Researcher: The target is an arginine repressor from Actinomycetaceae, and the starting binder is a 91-residue minibinder.
Target sequence: MRRIMVTKAARLARIIAIVDTHPVGSQGELRQLLADEGIDVTQATLSRDLEELRARKVLDADGKRTYKIPSPGVIAEKESPAVLYLKRWAREVMVSAKSASNQIVLRTPPGAAQLLASALDRAVLDGVLGCIAGDDTVLVITESDERAGALVQHLIDIAHSASND
Starting binder sequence: SGSSYARFAEAAPYMTRPEQIREFAALLGRPARIPLEDLSERMAHVSELILDDGEFSEREKRELLEDAAEYYGRELRRFIRSLARMVEAFL

The two are predicted to dock like this:
Amino acid sequence: MRRIMVTKAARLARIIAIVDTHPVGSQGELRQLLADEGIDVTQATLSRDLEELRARKVLDADGKRTYKIPSPGVIAEKESPAVLYLKRWAREVMVSAKSASNQIVLRTPPGAAQLLASALDRAVLDGVLGCIAGDDTVLVITESDERAGALVQHLIDIAHSASND
Amino acid sequence: SGSSYARFAEAAPYMTRPEQIREFAALLGRPARIPLEDLSERMAHVSELILDDGEFSEREKRELLEDAAEYYGRELRRFIRSLARMVEAFL
């Protein structure tokens, strides 16, 4: 059996594909299926991989408990945990949001900029290249002036919305 | 659940390592750095996956839970060191 050197991202993608196509009832079984493809992983690493993928063991149609991994599309349709986290911190700490060219300046109370920046990083918003935080200021860099303007409006809407409405 | 992840899997061998990390983080909705407030929830979740698997022996459960505690403990210590540096920079 040929060993395949893969990145973490590639390993996780294979775990998803295997779980989607096989009724996997135990982590030992999953580890063997990965080994059959030449991917060696420790059991401890695999358990943490499954947590990162948000895996759950659920009762299937045949009455067996098998591992399932939620679809990214389903998460996006129900507002992902990352977007909910951003909404929470935008409501709690975002004082203002303004754009200048492709840049956004977010203001927060003293000491809170890192929390808001972490929420933005977690959300991985479309059109955002990255952000940096000071003590009360977050600078967000976007792909274009239009993206910056649209994102500012989105953040303002988030900050004014009722919880999960 | 296959199309977004399947497209990533097909493209991943042709990406640089930074590109793979960024694109996969976007698919998962999780940052590369674990936020402090998530550590307890993630530890609890990995513990449930270990305890509820059904085929681990009691020795294996203990060993895997100890490994998880060490892993998330290192993440907490990294956060604390980063906080200490931030405090030092303000002095």
Which part of the target does the binder sit on?

Modeller: It covers a mostly helical surface with strands and loops at its edges. One target helix offers Q43, A44, S47, R48 and E51; another offers Y85, R88, W89, R91 and E92. Nearby lie the loop residues G25 and S26 and the strand residues R56, K57, R65 and Y67. The patch therefore mixes greasy, acidic and basic groups. The binder answers with three helices, joined by loops. All structures and outcomes here are computed: we discuss predicted shifts in binding, and no measurement stands behind them.

Researcher: Start with L64 on the binder's helix 3. The variant is L64E, an acid in place of a greasy side chain. How does it fare?

Modeller: It ranks far lower, so the starting design stays the parent. In the parent, L64 packs against the target's Q43 and A44. With E64, the model no longer settles on a placement it trusts, so there are no new contacts to read. A likely reason is that the swap puts a negative charge where leucine makes only packing contacts.

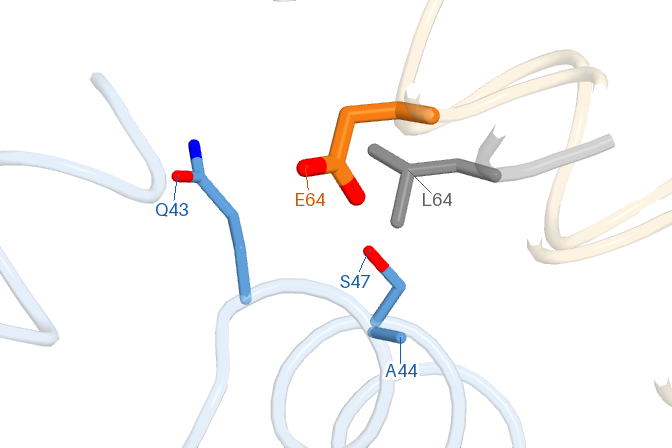
Close-up of L64E, with the old side chain in gray, the new one in orange and the target's Q43, A44 and S47 in blue. Only one of the repeated predictions is pictured each time, with dashes for its possible hydrogen bonds; the description keeps to bonds found in a majority of the models.

Researcher: Next is S4A, near the start of helix 1. It removes a small hydroxyl. What does the prediction say?

Modeller: The swap is predicted to be tolerated, with no real change in rank, and the parent stays. S4 only grazes the target's P72, and A4 has no lasting contact at all. Elsewhere, the binder's G29 gains a backbone hydrogen bond to R54, while H45 loses its packing on R56. With so little contact at the start, there is little for the swap to disturb.

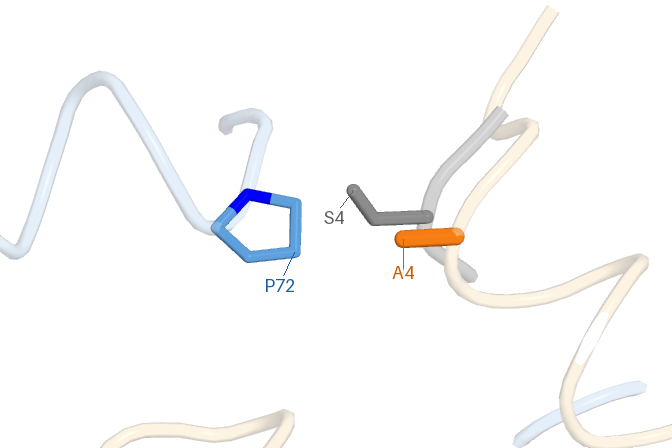
Close-up of S4A beside the target's P72.

Researcher: E55 sits in the loop between helices 2 and 3. What does E55K do?

Modeller: It is predicted to be severely damaging, and the parent is kept. E55 hydrogen-bonds to the target's S26 and packs against it. Once lysine is there, the binder has no reliable modelled position. The swap reverses the side chain's charge, which may be the problem, but the contacts alone don't explain so large a drop.

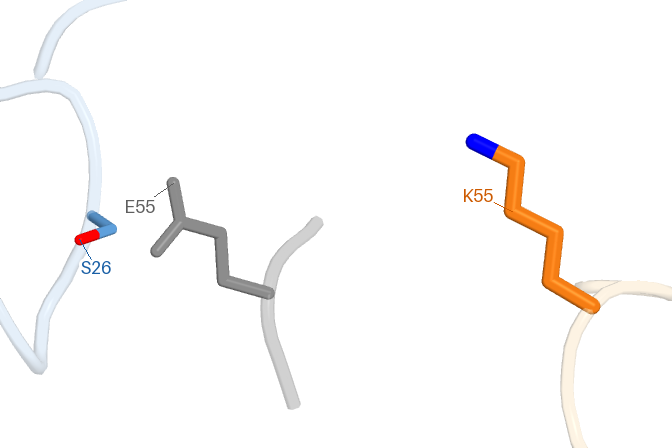
Close-up of E55K, laid onto the earlier design's pose, with the target's S26.

Researcher: Now helix 2, with P35I. Both residues are nonpolar, but isoleucine is bulkier. Does that matter?

Modeller: Yes, the modelled interface improves, and P35I is carried into the new parent. P35 comes only marginally near the target's R122, whereas I35 packs on W89. The whole pose shifts too: the binder's S3 now packs on R91 and M94 and hydrogen-bonds to the backbone of M94, while H45 gives up R56. The gain plausibly comes from setting a greasy side chain against a large aromatic one.

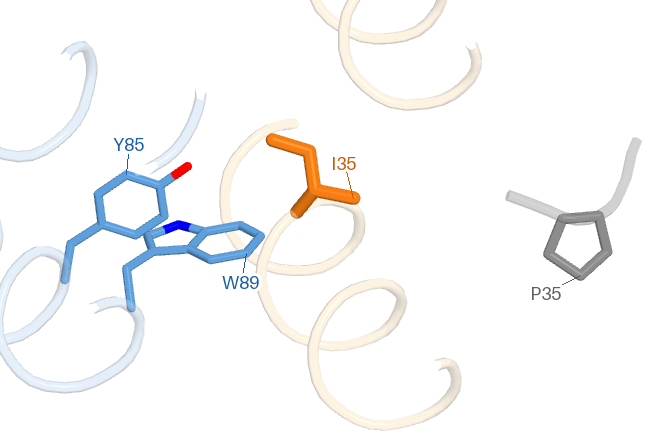
Close-up of P35I, with the old binder laid onto the new pose and the target's Y85 and W89 drawn.

Researcher: E41, also on helix 2, becomes D41. The acid stays but the side chain is shorter. What follows?

Modeller: The rank hardly moves, so the parent is unchanged. Neither E41 nor D41 holds a steady contact with the target in these models, which fits the neutral result.

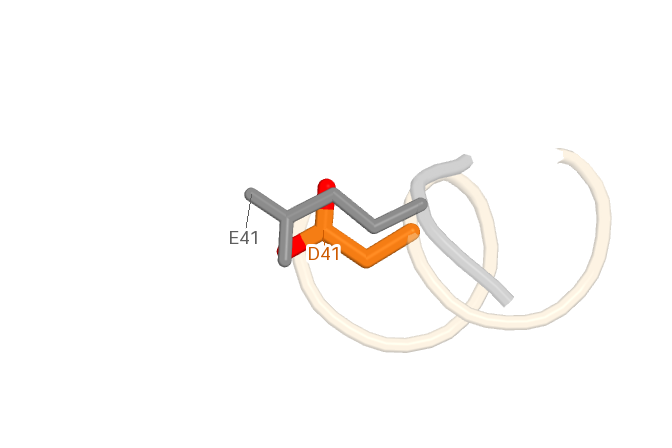
Close-up of E41D, with no target residue close enough to be drawn.

Researcher: The next variant carries two swaps: D53N in the loop after helix 2, and D67L on helix 3. Both remove a negative charge. What is the outcome?

Modeller: The pair ranks far lower, and neither swap is kept. D53 is busy in the parent: it packs on the target's S26 and Q27, and hydrogen-bonds to Y67 and to the backbone of Q27, while its own backbone bonds to K57. D67 packs on A44 and forms a salt bridge with R48. In the variant, the model can't place the binder with confidence. Losing acids beside a basic residue such as R48 may contribute, but the two swaps are never separated, so the blame can't be divided.

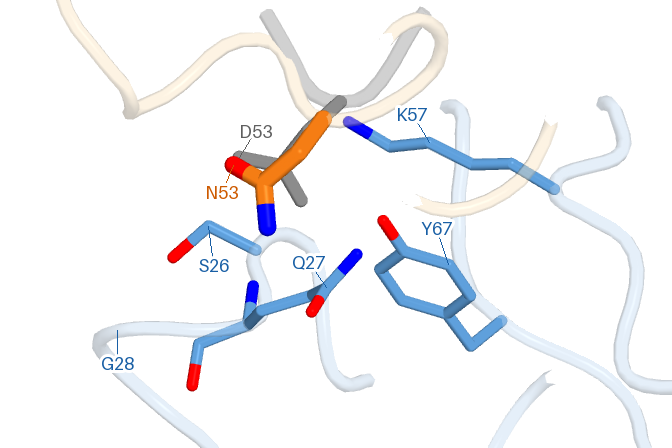
Close-up of D53N, laid onto the earlier design's pose, with the target's S26, Q27, G28, K57 and Y67.

Researcher: Another pair: D52Y at the end of helix 2 and R85F on helix 3. Each trades a charge for an aromatic ring. Which way does it go?

Modeller: Neither way; the variant ranks level with the parent, which stays. That is notable, because two salt bridges vanish. D52 pairs with the target's R65, but Y52 merely brushes K57. R85 pairs with D135 and packs on P110 and G111, but F85 only skims P110. S3 also loses R91, R30 loses its packing on E92, and E37 loses a salt bridge with R88. The contacts don't show what makes up for this.

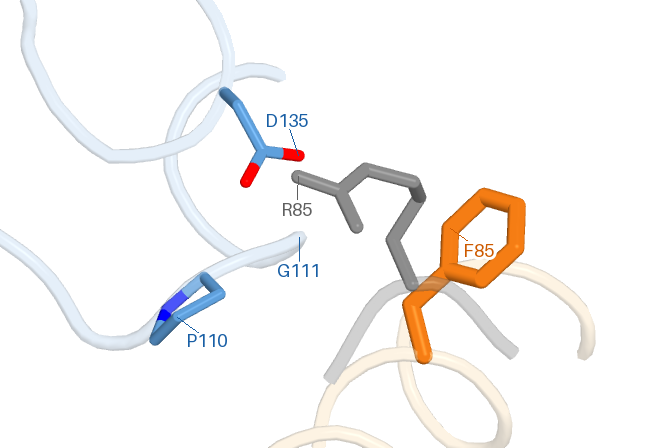
Close-up of R85F, with the target's P110, G111 and D135.

Researcher: F79D, on helix 3, goes the opposite way, from an aromatic ring to an acid. What is predicted?

Modeller: The predicted effect is positive, and D79 joins I35 in the new parent. The contacts say little about why. F79 packs on the target's L115, and so does D79. The only other recorded change is a loss, as V46 stops packing on S47. The improvement stands as a prediction without a visible cause at the interface.

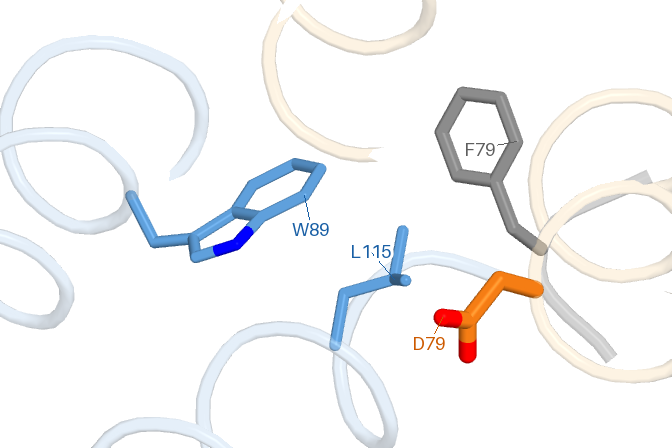
Close-up of F79D, with the target's W89 and L115.

Researcher: H45L on helix 2 replaces a polar ring with a greasy chain. Does the ranking respond?

Modeller: Barely, if at all, and the parent keeps H45. Both side chains pack on the target's E51 and R54, while leucine loses histidine's hydrogen bond to the backbone of A55. The binder's Y72 gains packing on R48. The shared packing may be why the swap is predicted to be tolerated.

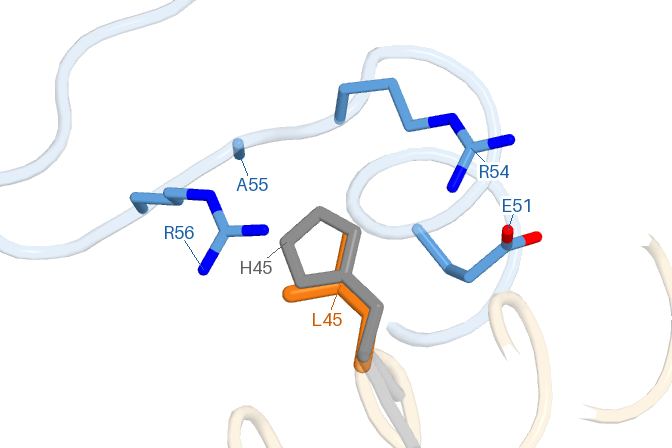
Close-up of H45L, with the target's E51, R54, A55 and R56.

Researcher: Back to position 64, this time with L64I. It stays greasy but changes shape. How does it compare?

Modeller: It ranks about even with the parent, which is retained. I64 keeps L64's packing on the target's Q43 but not on A44. V46 regains S47, while R42 loses its salt bridge with E51 and L49 its packing on Y67. A side chain of similar size and greasiness seems to serve nearly as well here.

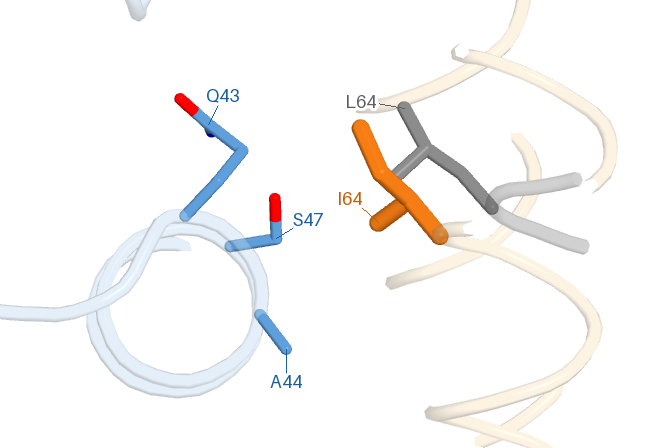
Close-up of L64I, with the target's Q43, A44 and S47.

Researcher: Y5W, on helix 1, swaps one aromatic residue for a larger one. What happens?

Modeller: No meaningful shift is predicted, and Y5 stays in the parent. Y5 shares a backbone-to-backbone hydrogen bond with the target's E92 and packs on V95 and P109. W5 still hydrogen-bonds to E92 and packs on it and on P109, but leaves V95. I34 gains packing on E92, while S3 drops its contacts with R91 and M94. Gains and losses appear to offset each other.

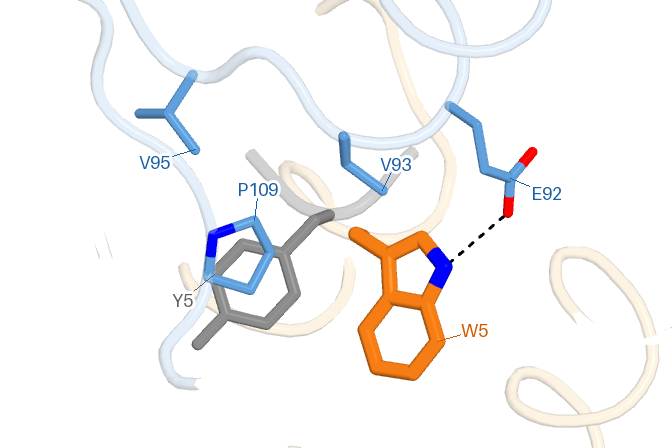
Close-up of Y5W, with the target's E92, V93, V95 and P109.

Researcher: The next variant combines D52N with L64Q, so one charge goes and one greasy residue turns polar. Where does it land?

Modeller: Level with the parent, which doesn't change. N52 only lightly touches the target's K57 and R65, so the salt bridge from D52 to R65 is gone. Q64 still packs on Q43, loses A44 and gains a hydrogen bond to S47. V46 also packs on S47 again. Perhaps glutamine is acceptable at 64 because it is polar without being charged, unlike glutamate, though D52N came along with it.

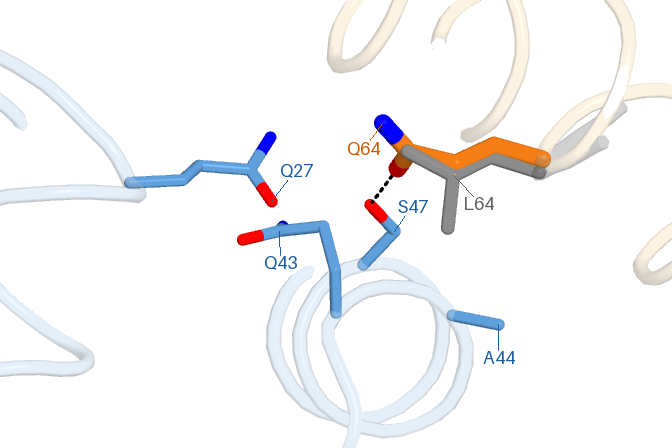
Close-up of L64Q, with the target's Q27, Q43, A44 and S47.

Researcher: Y72D, on helix 3, puts a small acid where there was an aromatic ring. What is its effect?

Modeller: It is predicted to be neutral, and the parent carries on with Y72. Y72 hydrogen-bonds to the target's E51; D72 forms a salt bridge with R48 instead, a natural match of opposite charges. At the other end of the site, the binder's A6 picks up E92 and V93, while S3 loses R91 and M94. One polar contact replacing another may explain the balance.

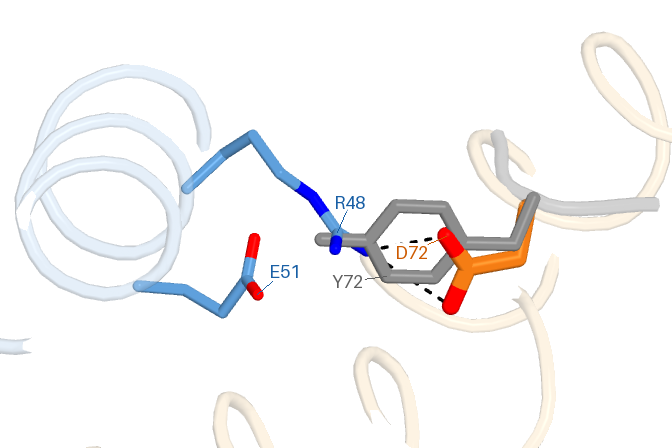
Close-up of Y72D, with the target's R48 and E51.

Researcher: Two swaps on helix 2 come together: P31F adds an aromatic ring, and V46Q makes a greasy position polar. What does the pair do?

Modeller: Together they are predicted to strengthen binding, and both pass into the new parent. P31 packs only on the target's W89, while F31 reaches W89, E92 and V93. V46 packs on E51; Q46 packs on E51 and R48 and hydrogen-bonds to S47. R78 also gains a hydrogen bond to S118. Against that, Y5 leaves V95, L49 leaves Y67, and R42 loses its salt bridge with E51. Broader contact at both positions is a plausible reason, but this variant can't say which swap matters more.

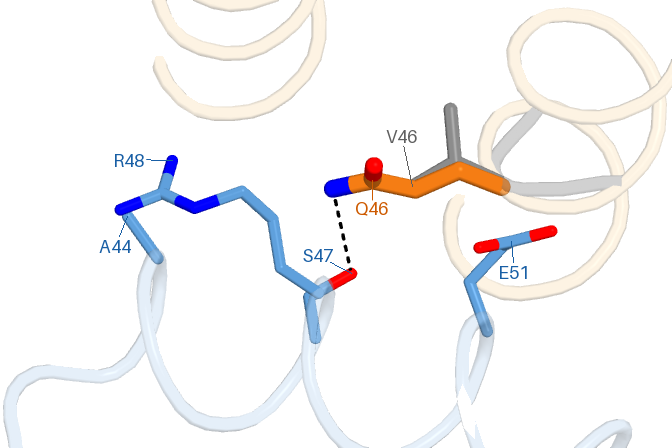
Close-up of V46Q, with the target's A44, S47, R48 and E51.

Researcher: Then test position 46 alone in that parent, with Q46A. What does trimming the side chain do?

Modeller: The modelled interface deteriorates, so Q46 is kept. A46 still packs on the target's E51 but loses the packing on R48 and the hydrogen bond to S47. H45 also loses a hydrogen bond to R54. R42 recovers its salt bridge with E51 and Y72 its hydrogen bond there, yet the ranking still falls. Alanine is probably too short and nonpolar to replace what glutamine does. This shows glutamine ahead of alanine; it doesn't compare glutamine with the original valine.

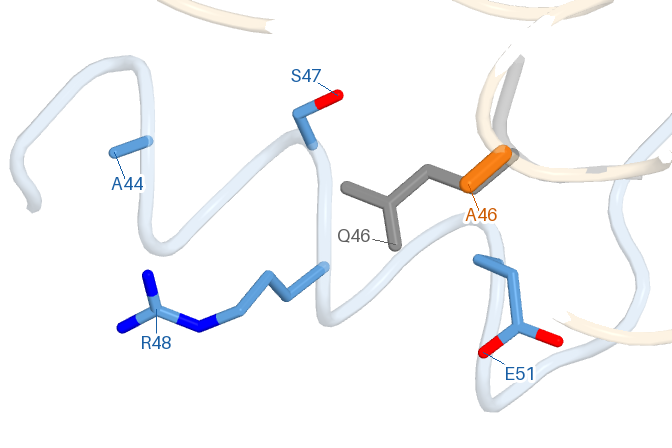
Close-up of Q46A, with the target's A44, S47, R48 and E51.

Researcher: S4A comes up again, now in a parent whose pose has moved. Is the answer different?

Modeller: No, the ranking is again about the same, and S4 remains. The setting has changed, though. S4 now shares a backbone-to-backbone hydrogen bond with the target's R91, and it packs on and hydrogen-bonds to E92. A4 keeps all of this except the hydrogen bond to E92. That one bond seems to count for little in the prediction.

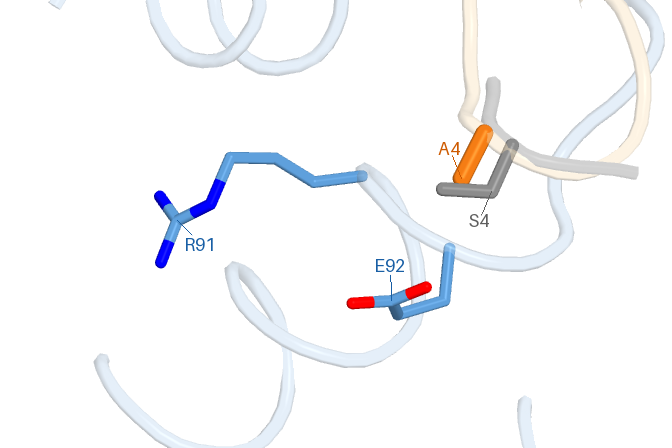
Close-up of S4A in the newer parent, with the target's R91 and E92.

Researcher: Another pair on helix 2: F31Y adds a hydroxyl to the ring, and L49M trades one greasy chain for another. What is the result?

Modeller: The variant is predicted to be tolerated, with no advantage, so the parent keeps F31 and L49. Y31 holds the packing on the target's W89, E92 and V93 and adds a hydrogen bond to the backbone of E92. M49 still packs on L50 and E51 and adds A55, but the backbone hydrogen bond from position 49 to Q27 is lost. H45 also loses its hydrogen bond to R54. Both swaps preserve the general character of the side chain, which may be why little changes.

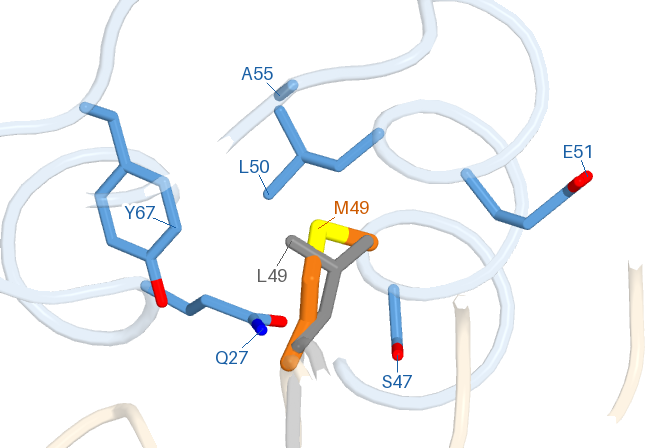
Close-up of L49M, with the target's Q27, S47, L50, E51, A55 and Y67.

Researcher: R42A, on helix 2, removes a long, positively charged side chain. What does that do?

Modeller: It ranks lower, and R42 stays. R42 packs on the target's E51 and R122, even though R122 carries the same charge. A42 touches only E51. Y5 regains V95 and D38 gains a salt bridge with R54, but I34 loses Y85 and H45 loses its hydrogen bond to R54. The lost reach of the long side chain probably outweighs any relief from the like charges.

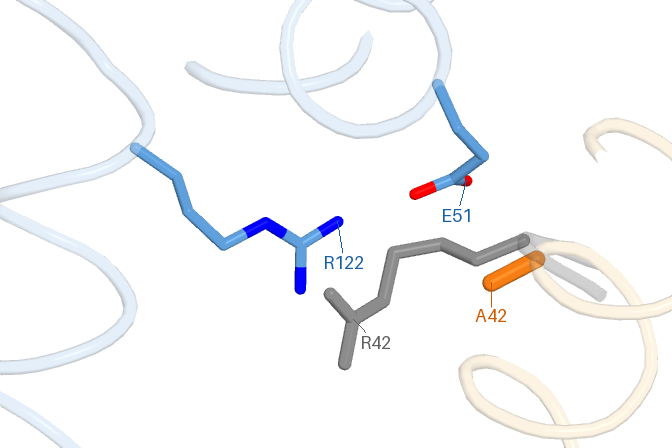
Close-up of R42A, with the target's E51 and R122.

Researcher: Which design comes out on top, and how does it differ from the start?

Modeller: The current parent does. It carries P35I, F79D, P31F and V46Q, and it is predicted to be far better than the starting design.
Final binder sequence: SGSSYARFAEAAPYMTRPEQIREFAALLGRFARIILEDLSERMAHQSELILDDGEFSEREKRELLEDAAEYYGRELRRDIRSLARMVEAFL

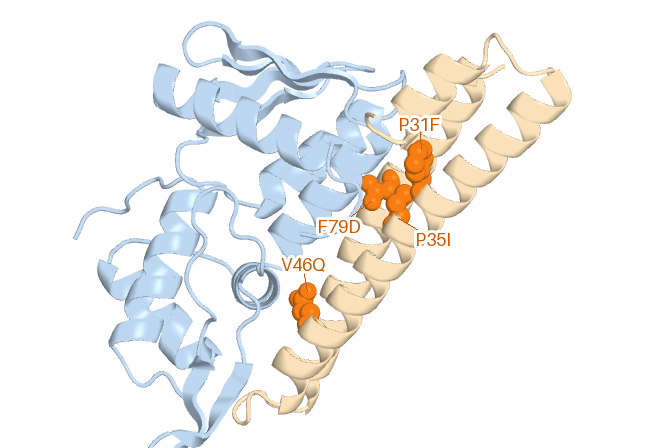
The whole final complex, with the target in pale blue, the binder in pale orange and the side chains that differ from the start as orange spheres.

Researcher: So what does this target want from a binder?

Modeller: Around the target's W89, the predictions favor greasy bulk from helix 2. Isoleucine at 35 improves on proline by itself. Phenylalanine at 31 arrives with V46Q, so its own share is unknown, and tyrosine looks acceptable there, though tested only alongside L49M.

Facing S47, R48 and E51, position 46 favors a side chain that can both pack and hydrogen-bond: glutamine beats alanine. At 42, the long arginine beats alanine. At 64, against Q43 and A44, leucine or isoleucine suits; glutamine seems tolerable, though tested with D52N, and glutamate is the one to avoid.

Near S26, keep glutamate at 55 and avoid lysine. Keeping the acids at 53 and 67 is the cautious choice, since losing both together is predicted to be very damaging, though either could be responsible. At 79, aspartate is favored over phenylalanine for reasons the contacts don't reveal.

Other positions look more forgiving: 4, 5, 45 and 72 accept the swaps tried, as does 41 with its acid kept. The salt bridges from 52 and 85 also look dispensable, although those positions were changed only in pairs. The broader lesson is that a visible contact isn't always a valuable one, so each is worth testing by itself.